Side-chain swaps in a nanobody against a GIY-YIG nuclease family protein

Target, a GIY-YIG nuclease family protein: MIDERTRKNLKDFTVLNEPQTRIYIMLNSTGKIKIGKSKDIYKRYLSLSGSNSQGNEIIKVLVSPPTYLYTIETIMHEKFATYRIPNTEWFYDEDNSSGDELFTDAIKELRLLFSSDQYKLCNSVREEFTKMHNRGNNDNQRHRENCI

Starting nanobody (VHH), the binder: EVQLQASGGGLVQAGGSLRLSCAASGRTFSDYDFAWFRQAPGKEREFVTAIQVYLDETSYTDSVKGRFTISRDNAKNTVYLEMNSLKPEDTAVYYCATVLATTLDPPTKLSEYDYWGQGTQVTVSS

Computed backbone of the complex, before any changes:
């Protein structure tokens, strides 16, 4: 069949090319959602929270499993174009100021475009983040967090 | 605090139908998965069905597939269990339960649910 050196090289190539990027949907406290992709969801969450000088915090997050299907993000942006805040990747529905319906609609569409049982959802991001910050600052303890 | 009230139980003949309701109060359930469990006399509480908050993804125990249907009405903050073709083996106290969603598939294990209603009795006579 395939010699051992070739098998090893193919195996090493596969490991190096595993997808690292996840598609995400994030809802903030002013009812806006952001649809994007990132190799590090926690750093993206921190960046979006830390750059938010207007007090807009991320309150809910949905994260896909890792994927190479980057066109999904583009398709999602096109499908929600009527809600797009100009020159941003944020979306807002004036008729649902909480953003809960828009968040739900985005989850439904993303699951249809990328079917998987490996999605993760966090509905209490602020509370979970505060717990991690208060607990882990001194001893860098492991965290049983399951959403970020 | 989440509070759940199950209702709609009763006595029905085999082959009959019932609709159970689980009304939720105390906070919004827009982020919660729901399930029905049942406990027959002398037996442990067992999973019946569950529904995911966003996707209407459902799970059913094998013995009720095709006969029972779980559904959700977010406007009424209520989850339903429609039971058809009832059998004497379906006799039990039926409990609704809920938990904050962390995946897009509803959990099926009793230990995964945080909040429980008191239950409603269903009795199926032959």
């Amino acid at each position: 069949m395939i010699d051992e050196r070739t098998r090893k090289n193919l195996k090493d190539f596969t490991v190096l090319n595993e997808p690292q990027t996840r598609i995400y949907i994030m809802l903030n406290s002013t009812g806006k959602i952001k649809i994007g992709k990132s190799k590090d969801i926690y750093k993206r969450y921190l960046s979006l929270s830390g750059s938010n000088s207007q007090g807009n915090e991320i309150i809910k997050v949905l994260v896909s499993p890792p994927t190479y299907l980057y066109t999904i993000e583009t398709i999602m942006h096109e499908k929600f174009a009527t809600y797009r805040i100009p020159n941003t990747e944020w979306f807002y529905d004036e008729d649902n100021s909480s953003g809960d319906e828009l968040f739900t609609d985005a989850i439904k569409e993303l699951r249809l475009l990328f079917s998987s049982d490996q999605y993760k959802l966090c509905n209490s991001v602020r509370e979970e983040f505060t717990k991690m910050h208060n607990r882990g600052n001194n001893d860098n303890q492991r965290h049983r967090e399951n959403c970020i | 605090e989440v509070q759940l009230q199950a209702s709609g139980g009763g006595l029905v003949q085999a082959g009959g139908s019932l609709r159970l309701s689980c009304a939720a109060s105390g906070r919004t359930f827009s982020d919660y998965d729901f399930a029905w469990f049942r406990q027959a006399p002398g037996k442990e509480r067992e999973f019946v069905t569950a529904i995911q908050v966003y996707l209407d993804e459902t799970s059913y125990t094998d013995s009720v597939k095709g006969r029972f249907t779980i559904s959700r009405d977010n406007a009424k903050n209520t989850v339903y269990l429609e039971m058809n073709s009832l059998k004497p083996e379906d006799t039990a106290v039926y409990y609704c339960a809920t938990v904050l969603a962390t995946t897009l598939d509803p959990p099926t294990k009793l230990s995964e649910y945080d909040y429980w209603g008191q239950g409603t009795q269903v009795t199926v006579s032959s």

All structures and changes in binding described here were computed by a model, and none was measured. Residues are numbered sequentially along each chain, not by an antibody scheme.

The site on the target included a hydrophobic patch formed by Leu62, Phe103, Ile107, Tyr119 and Leu121. Nearby lay the positively charged Lys60, Lys108 and Arg111 and the polar Thr104 and Asn123. The nanobody reached this surface with all three of its binding loops, CDR1, CDR2 and CDR3. Each variant was made from, and compared with, the best design so far, initially the starting sequence.

(1) The first variant had leucine in place of Thr103, a CDR3 residue that only grazed the target's Tyr119 and Leu121. It was predicted to bind much more weakly. The model could not place it reliably on the target, so the cause was unclear, though the larger leucine may have disturbed the loop.

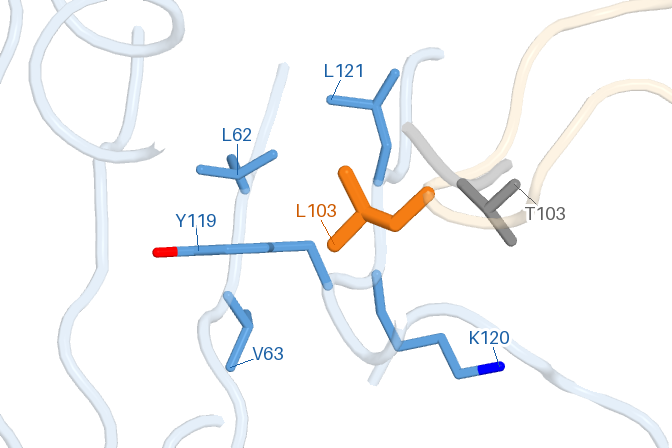
Leucine in place of Thr103, overlaid on the earlier pose near target Tyr119 and Leu121, with the old side chain gray, the new one orange and target residues blue. Dashes in these pictures mark polar contacts in a single prediction; the description keeps to bonds found in a majority of the models.

(2) Glutamate was tried in place of Leu55 in CDR2, which lay against the target's Ile107 and Lys108. The result was a large predicted loss, with no dependable binding geometry. Although positive charges were close by, a carboxylate was probably a poor substitute for hydrophobic contact with this helix.

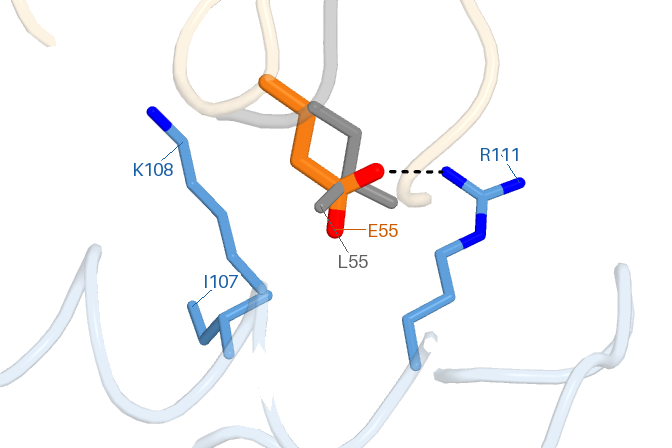
Glutamate in place of Leu55, with target Ile107, Lys108 and Arg111.

(3) Tyr54 in CDR2 packed against the target's Phe103, Thr104, Ile107 and Leu121 and hydrogen-bonded to its Asn123. With phenylalanine in place of Tyr54, the nanobody was predicted to bind more weakly. Only the Leu121 contact survived. The two residues differ by a single hydroxyl, so its hydrogen bond likely helped seat the ring on the patch.

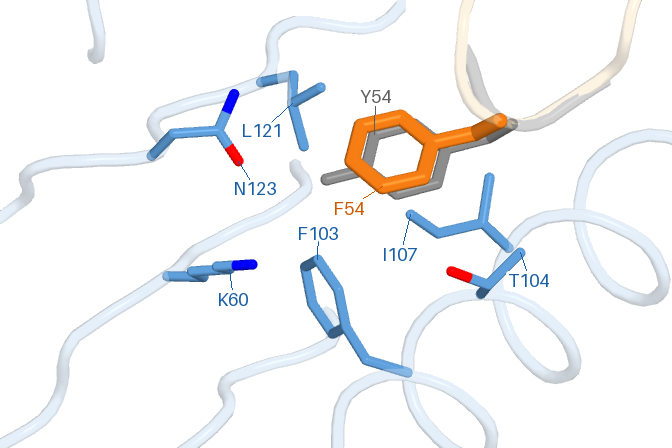
Phenylalanine in place of Tyr54, with target Phe103, Thr104, Ile107, Leu121 and Asn123.

(4) This variant carried valine in place of Ala101, a CDR3 residue whose backbone hydrogen-bonded to the target's Asn123. The swap gave a predicted loss. Valine lacked that bond and only brushed the target's Leu121 and Asn123, perhaps because its branched side chain hindered the loop's close approach.

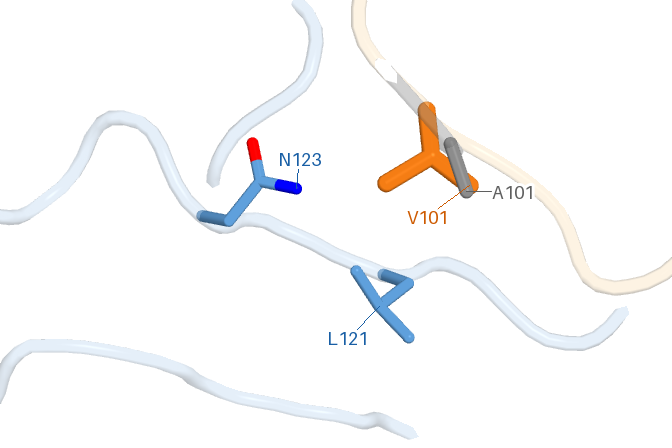
Valine in place of Ala101, with target Leu121 and Asn123.

(5) Asp105 in CDR3 formed a salt bridge with the target's Arg111. The variant with asparagine in place of Asp105 was predicted to bind more tightly and became the best design so far. Asparagine made only faint contact with the target's Arg111 and Asp117, and the binder's Leu104 stopped packing against Arg111. These lost contacts did not explain the gain, but removing a negative charge near Asp117 may have relieved repulsion.

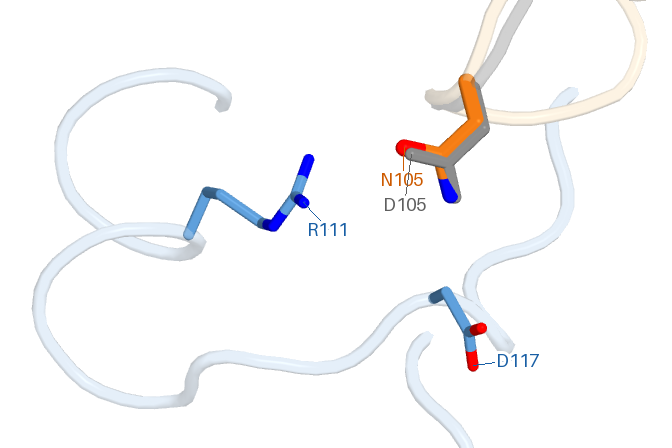
Asparagine in place of Asp105, with target Arg111 and Asp117.

(6) In the design now carrying Asn105, the binder's Ala101 only skimmed the target's Leu121 and Asn123. Lysine in place of Ala101 brought a large predicted loss, and the model found no convincing complex. A long, charged side chain may not have fitted so close to the target.

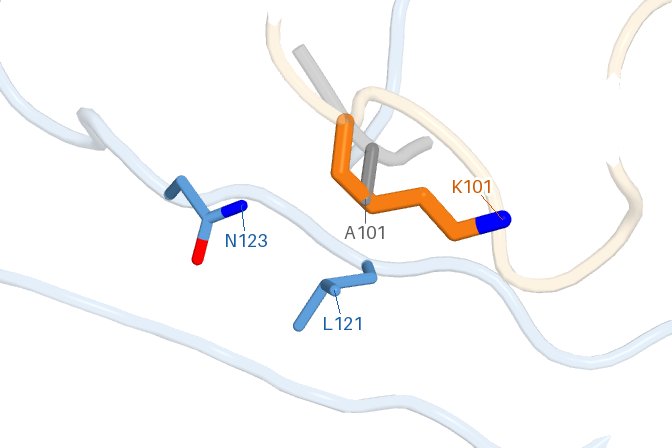
Lysine in place of Ala101, with target Leu121 and Asn123.

(7) Arginine in place of Ala101 put a different positive group at the same lightly contacting position. This variant was predicted to bind far more weakly, and its placement was also uncertain. Arginine's greater capacity for hydrogen bonding evidently did not offset its bulk or charge.

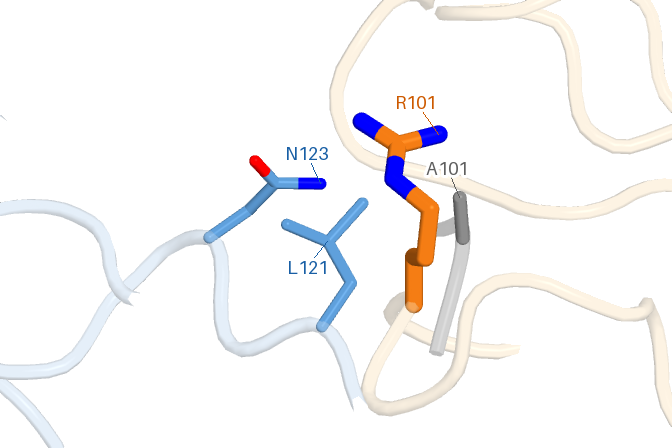
Arginine in place of Ala101, with target Leu121 and Asn123.

(8) Tryptophan in place of Ala101 introduced a large, uncharged ring beside the target's Leu121 and Asn123. The predicted loss was large, again without a trustworthy model of the complex. Together with valine, lysine and arginine, this pointed to size as the likely common problem.

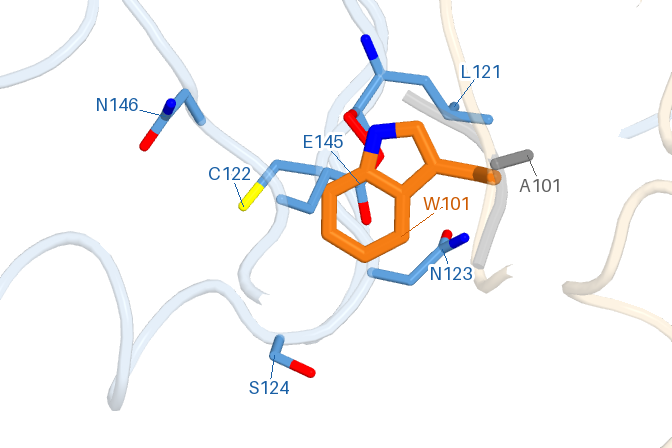
Tryptophan in place of Ala101, overlaid on the earlier pose near target Leu121, Cys122, Asn123 and Ser124.

(9) The next swap was tyrosine in place of Asn105, which lightly touched the target's Arg111 and Asp117. Predicted binding was essentially unchanged, and asparagine was retained. Tyrosine made no lasting contact, and the nanobody shifted on the target. That two such different neutral residues fared alike suggested that shedding aspartate's charge mattered more than any particular contact.

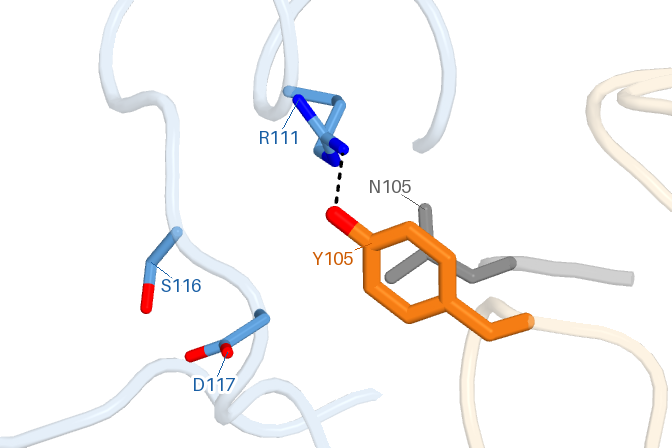
Tyrosine in place of Asn105, with target Arg111, Ser116 and Asp117.

(10) Leu104 in CDR3 nestled among the target's Leu62, Ile107 and Tyr119. With phenylalanine in place of Leu104, the nanobody was predicted to bind much more weakly. No reliable arrangement of the two proteins emerged. The rigid ring was probably too large for the space that leucine filled.

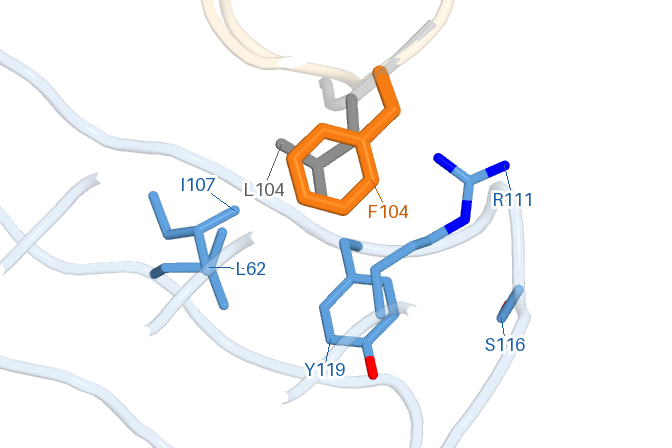
Phenylalanine in place of Leu104, with target Leu62, Ile107 and Tyr119.

(11) Arginine was introduced in place of Leu100, a CDR3 residue in marginal contact with the target's Asn123 and Ser124. The swap gave a predicted gain and was carried forward alongside Asn105. Arginine hydrogen-bonded to Asn123 and packed against Ser124. This polar edge of the site likely suited a long hydrogen-bond donor better than a purely hydrophobic side chain.

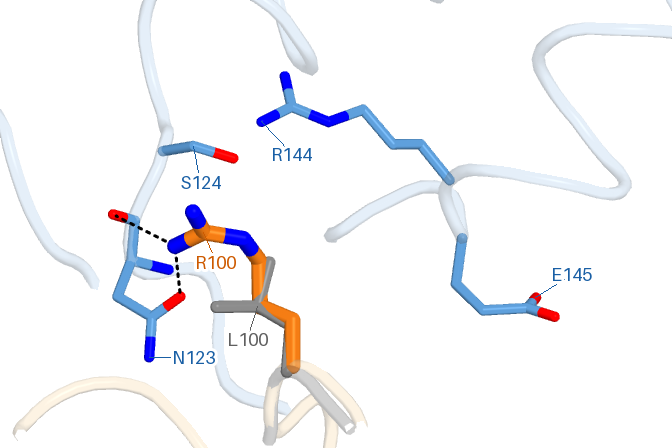
Arginine in place of Leu100, with target Asn123 and Ser124.

(12) Isoleucine in place of Leu104 changed the shape, but not the size, of the residue contacting the target's Leu62, Ile107 and Tyr119. The variant was predicted to bind more weakly. Isoleucine kept Tyr119 and reached the target's Arg111 but left Leu62 and Ile107. The binder's Thr103 gained a hydrogen bond to the Tyr119 backbone, while its Tyr54 came away from the target's Phe103 and Ile107. As with phenylalanine, the spot seemed to require leucine's particular shape.

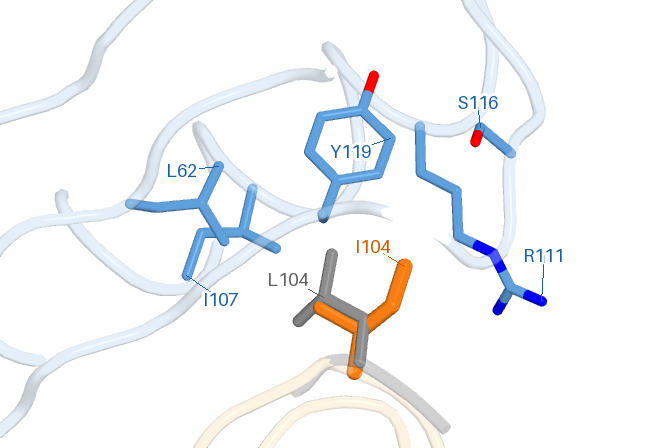
Isoleucine in place of Leu104, with target Leu62, Ile107, Arg111 and Tyr119.

(13) By this stage the binder's Leu55 rested on the target's Lys108 and Arg111. Phenylalanine in place of Leu55 produced a large predicted loss. The ring kept both contacts and added the target's Ile107, but the neighboring Tyr54 lost its packing on the target's Phe103 and its hydrogen bond to Asn123. The extra bulk probably unseated a more valuable residue.

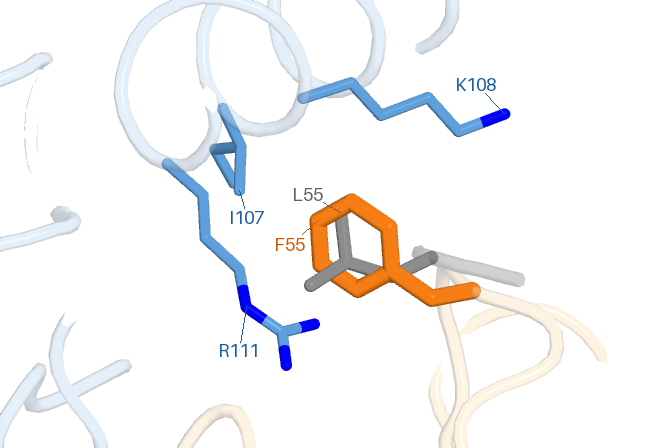
Phenylalanine in place of Leu55, with target Ile107, Lys108 and Arg111.

(14) Serine was tested in place of Ala101, which still only skimmed the target's Leu121 and Asn123. Predicted binding stayed about level, and alanine was kept. Serine made the same light contacts. Its tolerance supported the inference that this position needed a small residue, whether polar or not.

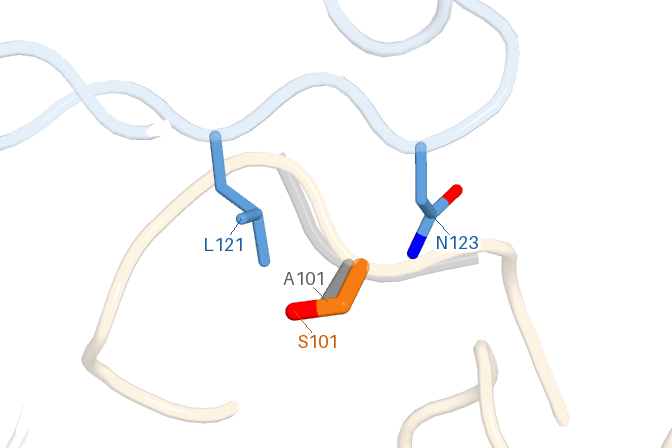
Serine in place of Ala101, with target Leu121 and Asn123.

(15) Asp31 in CDR1 formed a salt bridge with the target's Lys60, packed against its Asn123 and hydrogen-bonded to that residue through the binder's backbone. The variant with lysine in place of Asp31 was predicted to bind far more weakly and could not be positioned with confidence. Reversing the charge likely turned attraction to Lys60 into repulsion.

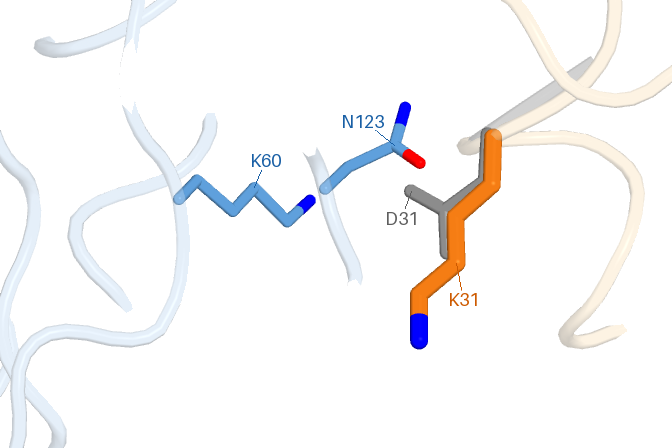
Lysine in place of Asp31, overlaid on the earlier pose near target Lys60 and Asn123.

(16) Phenylalanine in place of Tyr54 was tried again, now with Asn105 and Arg100 present and the tyrosine's original contacts intact. This time the predicted loss was large. The ring packed only against the target's Leu121 and Asn123. The binder's Asp31 lost its salt bridge to Lys60, and its Arg100 lost the hydrogen bond to Asn123, pairing with the target's Glu128 but nearing the like-charged Lys131. The hydroxyl appeared to help hold the wider interface in register.

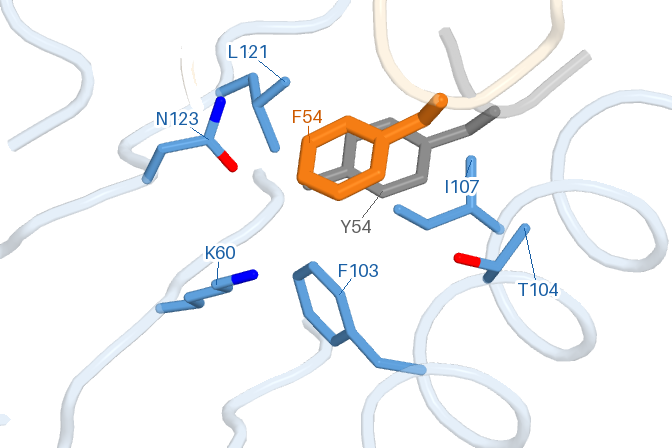
Phenylalanine in place of Tyr54, with target Lys60, Phe103, Ile107, Leu121 and Asn123.

(17) Pro106 in CDR3 had no persistent contact with the target. With isoleucine in place of Pro106, the nanobody was predicted to bind more tightly, and this became the best design so far. Isoleucine also stayed clear of the target, but the binder's Arg100 now packed against the target's Asn123. The effect was presumably indirect, with removal of proline's backbone constraint letting the loop settle differently.

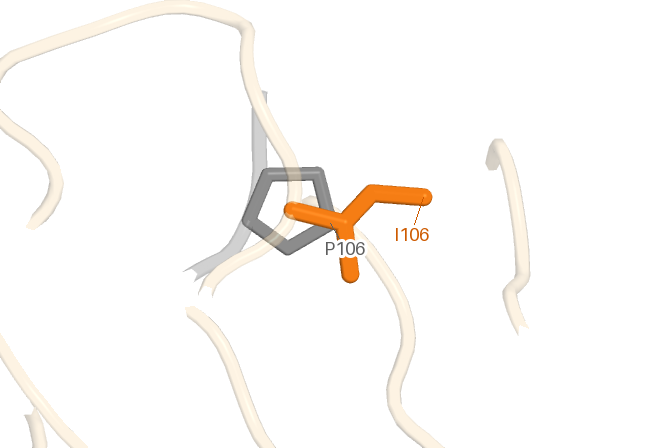
Isoleucine in place of Pro106, with no target residue near enough to be drawn.

(18) Thr102 in CDR3 made a backbone-to-backbone hydrogen bond with the target's Leu121. Asparagine in place of Thr102 led to a predicted loss. The bond persisted, so the contacts did not account for the result. Threonine's branched side chain may have better supported an extended backbone.

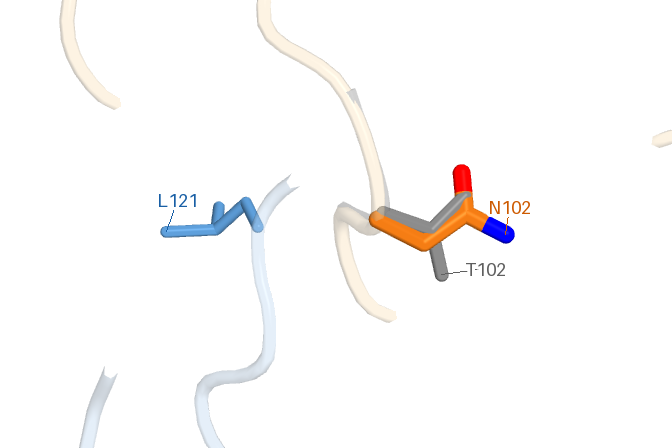
Asparagine in place of Thr102, with target Leu121.

The best design overall was variant 17, combining Arg100, Asn105 and Ile106. It was predicted to bind much more tightly than the starting nanobody, and its interface was modelled with confidence.

Final sequence: EVQLQASGGGLVQAGGSLRLSCAASGRTFSDYDFAWFRQAPGKEREFVTAIQVYLDETSYTDSVKGRFTISRDNAKNTVYLEMNSLKPEDTAVYYCATVRATTLNIPTKLSEYDYWGQGTQVTVSS

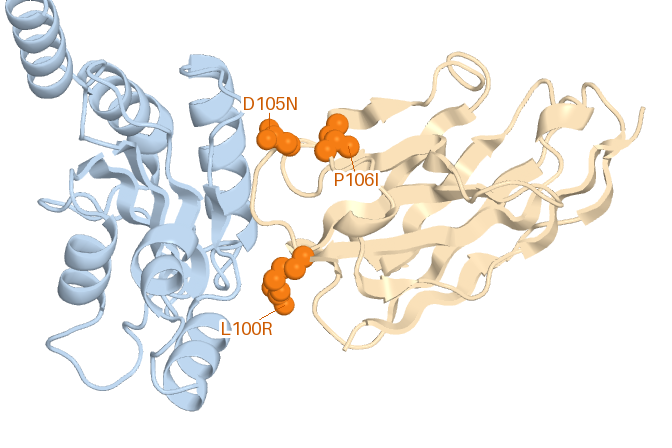
The whole final complex, with the target pale blue, the binder pale orange and side chains that differ from the start shown as orange spheres.

On the target's hydrophobic patch, the predictions favored tyrosine at binder position 54, with its hydrogen bond to Asn123, and leucine at 104, fitted against Leu62, Ile107 and Tyr119. Leucine at binder position 55 covered the target's Lys108 and Arg111, and threonine at 102 paired its backbone with the target's Leu121. The binder's Asp31 and Glu57 supplied negative charges for the target's Lys60 and Arg111, although Glu57 was never varied.

At the edges, the predictions favored arginine at binder position 100, which in the final model hydrogen-bonded to the target's Asn123, packed on Ser124 and formed a salt bridge with Glu127. They also favored a neutral residue at binder position 105, where asparagine ended up hydrogen-bonded to the target's Asp117 backbone, and isoleucine over proline at 106. On the binder, they argued against residues larger than serine at 101, a positive charge at 31, removal of the Tyr54 hydroxyl, glutamate or phenylalanine at 55, asparagine at 102, leucine at 103, and even closely related hydrophobic substitutes for Leu104.